# Fitting a minibinder to an anti-sigma B factor antagonist

An arginine juts from a helix of the anti-sigma B factor antagonist of Solidesulfovibrio carbinolicus, a positive charge flanked by leucines. Facing it is an 88-residue minibinder that presents two helices to the target. Every structure and binding change described here comes from computation, not experiment.

The target sequence: MNNTNTAVTIALTGDITHANSSQWHERLLAALHDVKGLVVDAADLRMLSSAGLRMLLLLHRTAASRGQLLALASLPAAARDVMSVTGFLQHFAVYDNVEEAQKVLQAQP

The starting binder: PSEENKKIIKILEKILKEMKKISNAFLKESEKMYEEILKKEKEAGGDEELLKEIKKLEKELIEFDDEFEDFLEIQLKVLKIYKKVKKQ

Co-folded model of the target and the binder:
């Protein structure tokens, strides 16, 4: 039995910097293995640096190339603004909370 | 809402649009630099010269991303001004 019908949730927390972005990228990428999609729970995200933006771009491209669904939930205003000014926010499905994101991702064929 | 506010809003929208193109270019280049480092790390296999080159590239990426961060800070200030003017 595989988890291709399951959307998993991983919390992205704290400050995402040069020092930790590779670890976050690896962790989130591993979570995409054999799943329908990934909900990134950003409720406890404090700061998203340029390295963090790069990490999310790489993750987005990988998910898209594999036909996997990627959503952001509970995105704080500061992180939303950073993503908005770069034009990057438009590439993500964004939801107010994890529950809503999971409902939408689970409902996809 | 004054005619001057409408003019300022249009100018700010144009500035934000052009800044968005610049930050997108920063982001794409940052991605390219990072992917090159990952490729070289796979190829290195303990080779001292390649490890030196990787360290140099890592420093260049950090410096590049720092310049990108400075630009983002300005973009966010412009966005804040735009939101204030639009609210009036």
């Amino acid at each position: 039995m595989n988890n291709t019908n399951t959307a998993v949730t991983i919390a992205l927390t704290g400050d995402i910097t040069h020092a930790n972005s590779s670890q976050w990228h690896e962790r989130l990428l591993a979570a995409l293995h054999d799943v329908k999609g990934l909900v990134v729970d950003a409720a406890d995200l404090r700061m998203l640096s340029s390295a963090g933006l790069r990490m999310l771009l790489l993750l987005h491209r990988t998910a898209a190339s594999r036909g996997q669904l990627l959503a952001l939930a509970s995105l704080p205003a500061a992180a939303r603004d950073v993503m908005s000014v770069t034009g990057f926010l438009q590439h993500f499905a964004v939801y107010d909370n994890v529950e809503e994101a999971q409902k939408v991702l689970q409902a996809q064929p | 809402p004054s005619e001057e506010n409408k003019k300022i809003i249009k100018i700010l929208e144009k500035i934000l649009k052009e800044m968005k193109k610049i930050s997108n270019a920063f982001l794409k280049e940052s991605e390219k630099m990072y992917e090159e480092i990952l490729k070289k790390e796979k190829e290195a296999g303990g080779d001292e010269e390649l490890l030196k080159e990787i360290k140099k590239l890592e420093k260049e990426l950090i410096e590049f991303d720092d310049e990108f961060e400075d630009f983002l800070e300005i973009q966010l200030k412009v966005l804040k001004i735009y939101k204030k003017v639009k609210k009036q």

That arginine is the target's Arg54. At the start, it forms a salt bridge with the binder's Asp65 and a hydrogen bond with its Ser30. To one side lie the target's Leu57, Leu58 and Arg61, and to the other its Val82, Val85, Thr86 and Phe88. Each round applies substitutions to the running best and is judged against it.

## The arginines and the Val85 patch

In round 1, the E31V, E35Q, D65T variant is predicted to bind far worse. The model cannot place it reliably, so its contacts are unknown. The binder's Glu31 and Asp65 paired with the target's Arg61 and Arg54, while Glu35 lay against Leu58. Neutralizing these acids plausibly costs attraction to a positive surface.

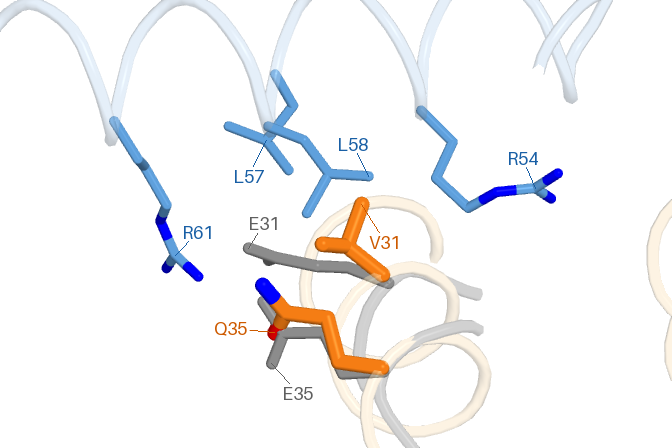
E31V and E35Q on the earlier pose near the target's Arg54, Leu57, Leu58 and Arg61, with old side chains gray, new ones orange and target residues blue. Throughout, dashed lines are the polar contacts of just the one model drawn; the text counts only contacts that most of the models share.

Round 2 brings E73D and L79P, and predicted binding improves. Neither acid at binder position 73 makes steady contact. Leu79 touched the target's Asp81 and Val85, whereas proline reaches only Val85. The binder's Leu72 gains the target's Ser50, but its Lys83 loses a salt bridge to Asp81. Proline usually strains a helix, and these contacts do not explain the gain. This variant becomes the running best.

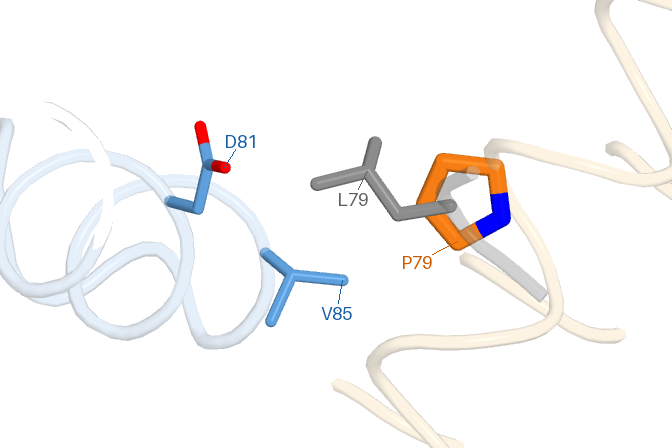
L79P beside the target's Asp81 and Val85.

The computed outcome of E31Y and F68N, in round 3, is a greatly destabilized complex. No trustworthy pose emerges. Tyrosine cannot reproduce Glu31's salt bridge with the target's Arg61, and asparagine removes the ring that rested on the target's Ser50. Either loss could matter.

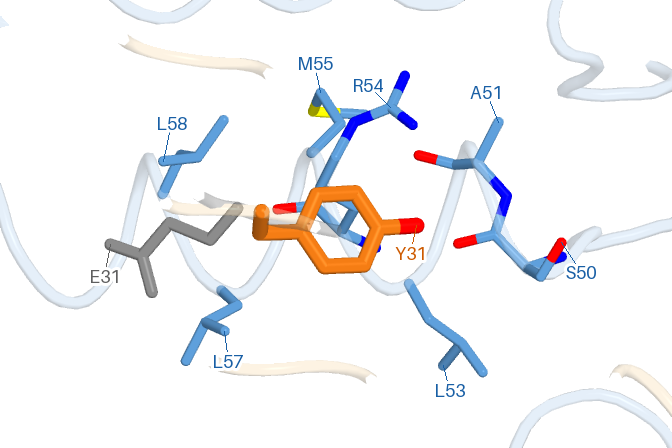
E31Y on the earlier pose, near the target's Arg54, Leu57 and Leu58.

Per the model, round 4's E41K and P79F probably leave recognition of the target intact. Binder position 41 stays out of the interface. Phe79 adds the target's Asp81 to the Val85 contact that proline made, and the Lys83 salt bridge returns. However, the binder's Lys20 and Ser23 lose touch with Val85 and Thr86, respectively. Gains and losses may cancel, and neither substitution is kept.

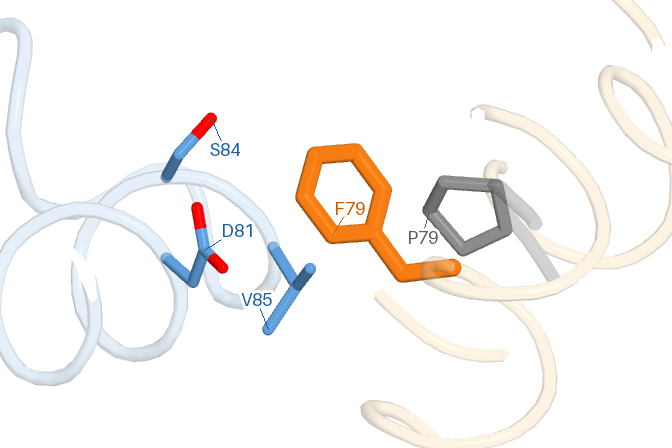
P79F beside the target's Asp81, Ser84 and Val85.

## The first helix, from Thr86 to Arg61

Round 5 combines S23T, Y34T and L76F, and the expected effect on affinity is strongly detrimental. The variant's placement is too uncertain to read. Previously, Ser23 met the target's Thr86, Leu76 nestled against Asp81, Val82 and Val85, and Tyr34 covered Arg54 and Leu58 while hydrogen bonding to Ser22. Threonine is probably too short to replace that ring, though all three changes are suspects.

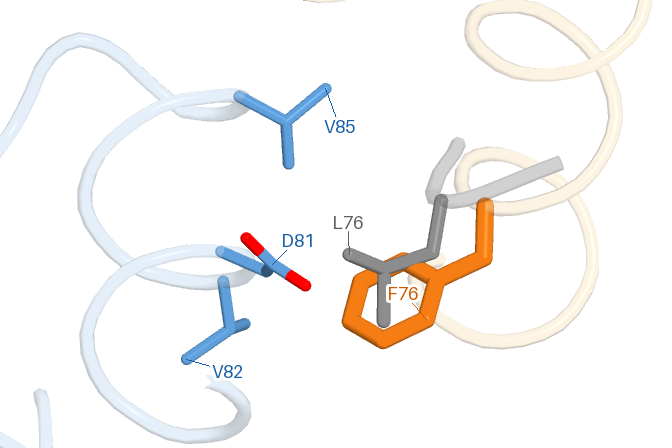
L76F on the earlier pose, with the target's Asp81, Val82 and Val85.

In round 6, K28F, E31G and L61S are expected to lower affinity sharply. Phe28 finds the target's Leu57, where lysine had no lasting contact. But Gly31 gives up the Arg61 salt bridge and only grazes the surface, and Ser61 loses leucine's contact with the target's Arg54. The binder's Ser30 also loses its hydrogen bond to Arg54. The new aromatic contact apparently cannot make up for this, and glycine may loosen the helix too.

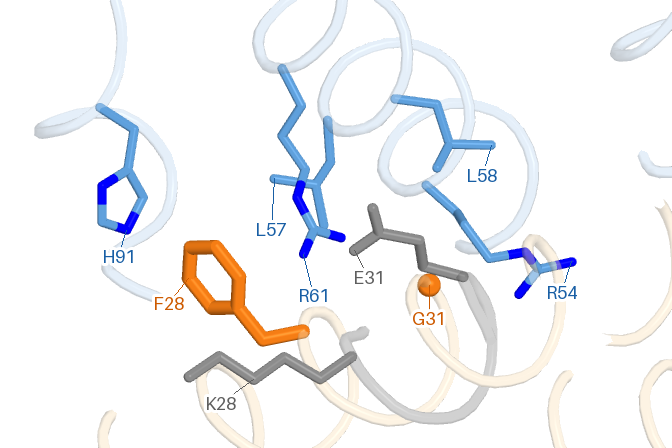
E31G and K28F among the target's Arg54, Leu57, Leu58, Arg61 and His91.

Round 7's S30Y, Y34S variant is predicted to bind much more weakly. Tyr30 leans on the target's Leu58 in place of serine's hydrogen bond to Arg54. Ser34 abandons the old tyrosine's contacts and just brushes Arg61, and the binder shifts. A ring one helical turn away seems no substitute for the original.

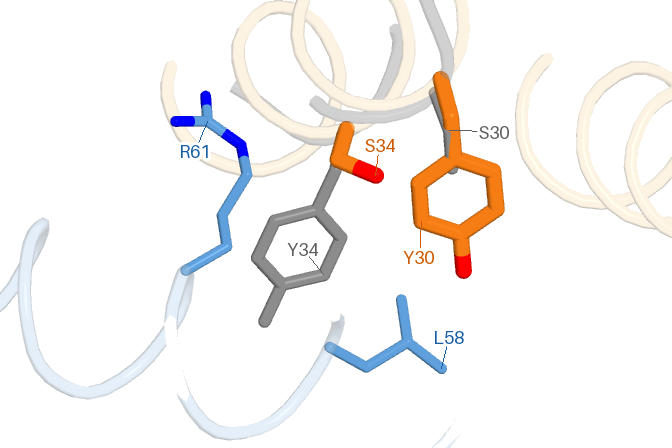
Y34S and S30Y near the target's Leu58 and Arg61, with the old binder laid onto the new pose.

For K20M, S23Q and Y34Q in round 8, the prediction is far poorer binding. The binder settles into a different pose. Met20 touches the target's Thr86 and Gly87, where lysine touched Val85 and Thr86. Gln23 hydrogen bonds to His91 and the Thr86 backbone, and Gln34 leaves Arg54 and Leu58 to bond with Arg61. Such exposed hydrogen bonds compete with water and may be worth less than the packing they replace.

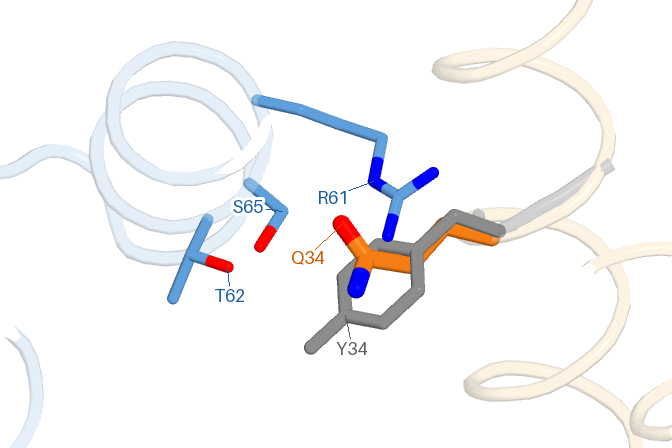
Y34Q near the target's Arg61, Thr62 and Ser65, with the old binder laid onto the new pose.

Round 9 tries L16Y, S23L and Y34Q, which severely destabilize the modelled complex. Tyr16 sits against the target's Val85, which leucine hardly reached, and Leu23 trades Thr86 for Gly87 and Phe88. Gln34 again turns to Arg61. As the pose slides, the binder's Glu69 loses a hydrogen bond to the target's Ser50. Y34Q has now fared badly with different partners, suggesting that the ring matters.

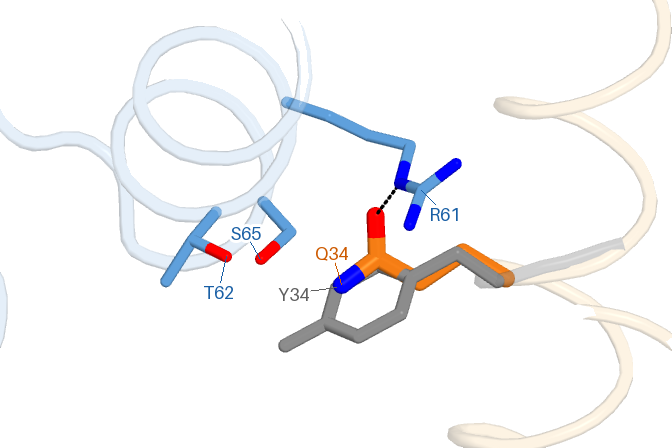
Y34Q and the target's Arg61, Thr62 and Ser65, with the old binder overlaid on the shifted pose.

## Around Leu58 and Ser50

According to the model, round 10's E31Y and L76F probably impair recognition greatly. Tyr31 still touches the target's Leu58 and Arg61, but without a salt bridge. Phe76 meets the same target residues as leucine, while its binder neighbours Leu72 and Pro79 lose Ser50 and Val85, respectively. The larger ring may prop the helix away, although its effect cannot be separated from the lost charge.

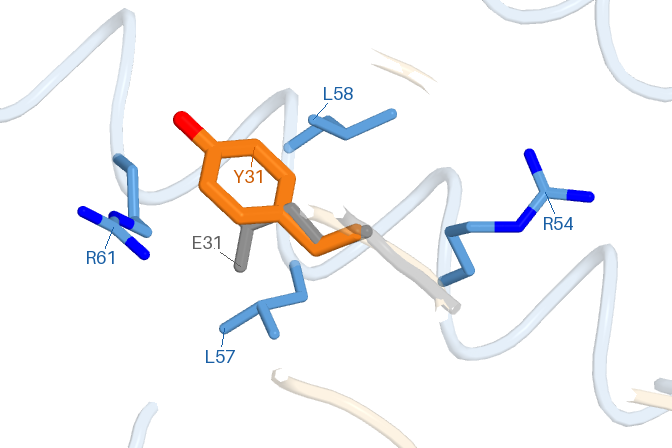
E31Y facing the target's Arg54, Leu57, Leu58 and Arg61.

With K28Y, E35H and F68S in round 11, the predicted effect on affinity is very unfavorable. Binder position 28 remains clear of the target, and His35 keeps glutamate's contact with Leu58. Ser68 hydrogen bonds to the target's Ser50, which phenylalanine lay against. Meanwhile, the binder's Ser30 and Tyr34 both lose contact with Arg54. Shrinking position 68 may remove support for this region.

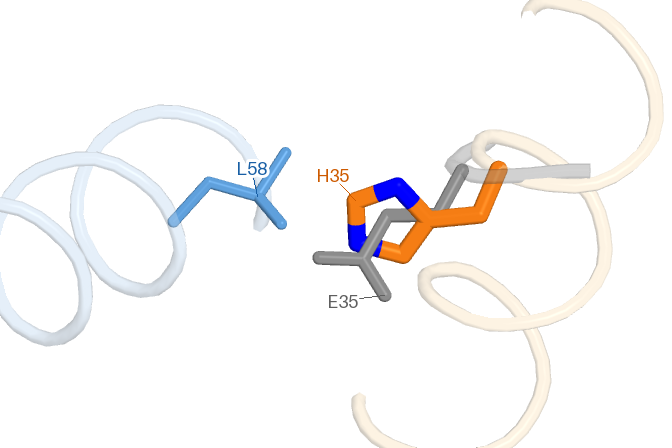
E35H next to the target's Leu58.

Round 12's S30Q, E69P and L72D are expected to reduce affinity drastically. The model finds no dependable arrangement. Glu69 hydrogen bonded to the target's Ser50, and proline can offer neither its carboxylate nor a backbone NH. Asp72 puts a charge where leucine met Ser50 and Val82, which is likely costly. Glutamine may also disturb the bond that Ser30 made to Arg54.

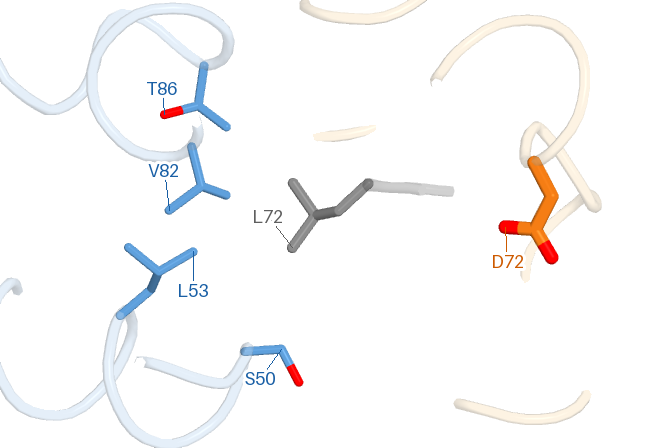
L72D on the earlier pose, among the target's Ser50, Leu53, Val82 and Thr86.

## Arg54 and the Phe88 surface

In round 13, the L27A, L61K, E69Q variant is predicted to bind worse. Ala27 keeps the target's Phe88 but no longer reaches Leu53. Lys61 brings a positive charge close to Arg54, where leucine had been a neutral neighbour, and the binder's Asp65 loses its salt bridge there. Gln69 retains only the hydrogen bond to Ser50's backbone. Repulsion and thinner packing are both plausible causes.

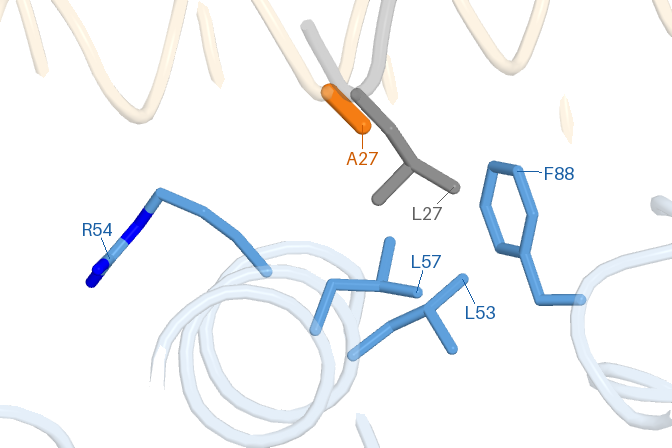
L27A with the target's Leu53, Arg54, Leu57 and Phe88.

Round 14 introduces S30K, F68H and P79F, and predicted binding gets stronger. The binder shifts. Lys30 gives up serine's bond to the target's Arg54 and only skims Leu57 and Arg61. His68 rests against Phe88, where phenylalanine met Ser50, and Phe79 extends from Val85 to Asp81 and Val82. The binder's Lys20 and Ser23 gain hydrogen bonds to the backbones of the target's Ser84 and Thr86.

P79F brought no gain in round 4, so the benefit probably depends on its partners or the new seating. All three substitutions join the running best.

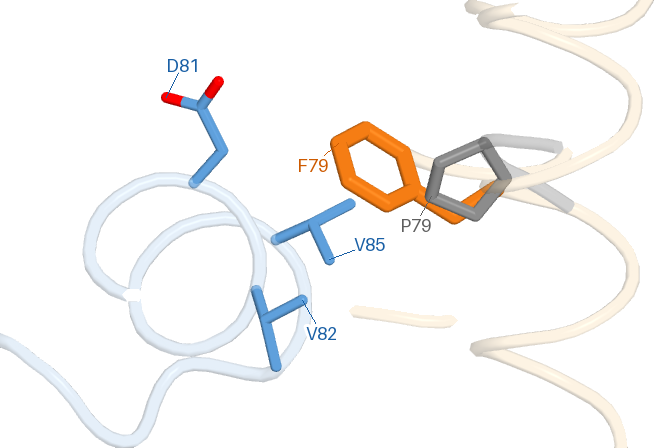
P79F against the target's Asp81, Val82 and Val85, with the old binder laid onto the new pose.

The modelled outcome of round 15's K20R, L27M and L72V is a less stable complex. Arg20 lacks lysine's hydrogen bond to the target's Ser84. Met27 exchanges Gly87 and His91 for Leu53 and Arg54. Leu72 had come to span Ser50, Leu53, Thr86 and Phe88, but valine reaches only Thr86. The pose moves, bringing the binder's Lys30 near the like-charged Arg54. An underfilled hydrophobic patch and repulsion may both contribute.

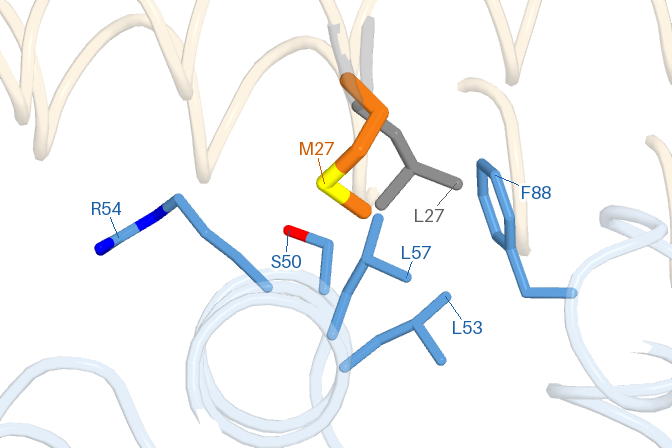
L27M near the target's Leu53, Arg54, Leu57 and Phe88, with the old binder laid onto the new pose.

Per the model, round 16's K6L, Y34F and K86E probably leave recognition about the same. Binder positions 6 and 86 make no regular contact before or after. Phe34 keeps tyrosine's packing against the target's Arg61 but loses the hydrogen bond to its backbone, so the hydroxyl appears dispensable in this pose. The running best is unchanged.

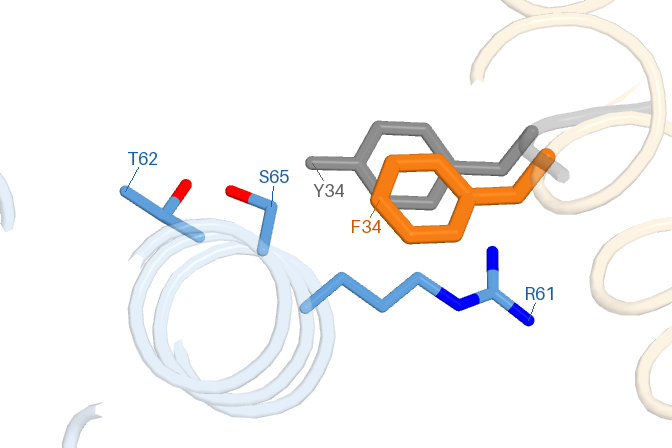
Y34F beside the target's Arg61, Thr62 and Ser65.

## What this target wants

The overall best is the round 14 design, carrying S30K, F68H, E73D and L79F relative to the start. It is predicted to bind far better than the starting binder, with a confidently modelled interface.

Its sequence: PSEENKKIIKILEKILKEMKKISNAFLKEKEKMYEEILKKEKEAGGDEELLKEIKKLEKELIEFDDEHEDFLDIQLKVFKIYKKVKKQ

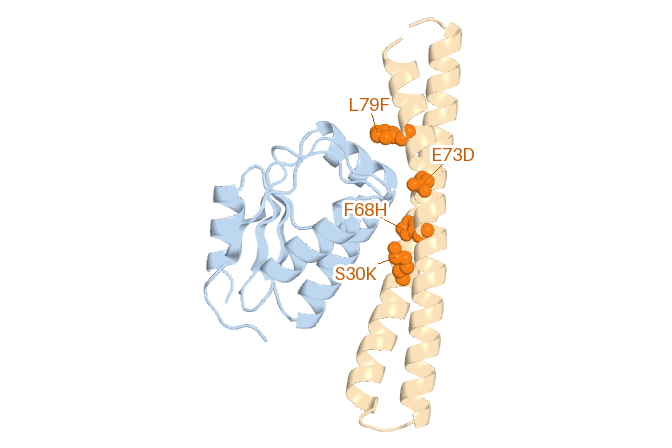
The final complex, with the target pale blue, the binder pale orange and side chains that differ from the start as orange spheres.

Most substitutions came in groups, so preferences at single positions are inferences. The predictions favor acids around the target's Arg54, which in the final pose forms salt bridges with the binder's Asp65, Asp66 and Glu69. Nearby, the binder's Asp73 hydrogen bonds to Ser50.

They also favor a hydrophobic core of leucines at binder positions 27, 72 and 76, covering the target's Leu53, Leu57, Val82 and Phe88. The binder's His68 and Phe79 add rings against Phe88 and Val85, and position 34 suits tyrosine or phenylalanine against Arg61. Along the edge, the binder's Lys20, Ser23 and Gln75 supply hydrogen bonds to the target backbone from Ser84 to Thr86.

The predictions argue against positive charge close to Arg54, small polar residues at binder positions 34 and 68, a shorter or charged residue at 72, and phenylalanine at 76. Glu31 is also best left alone, since every variant replacing it is predicted to bind far worse, although its salt bridge is absent from the final pose.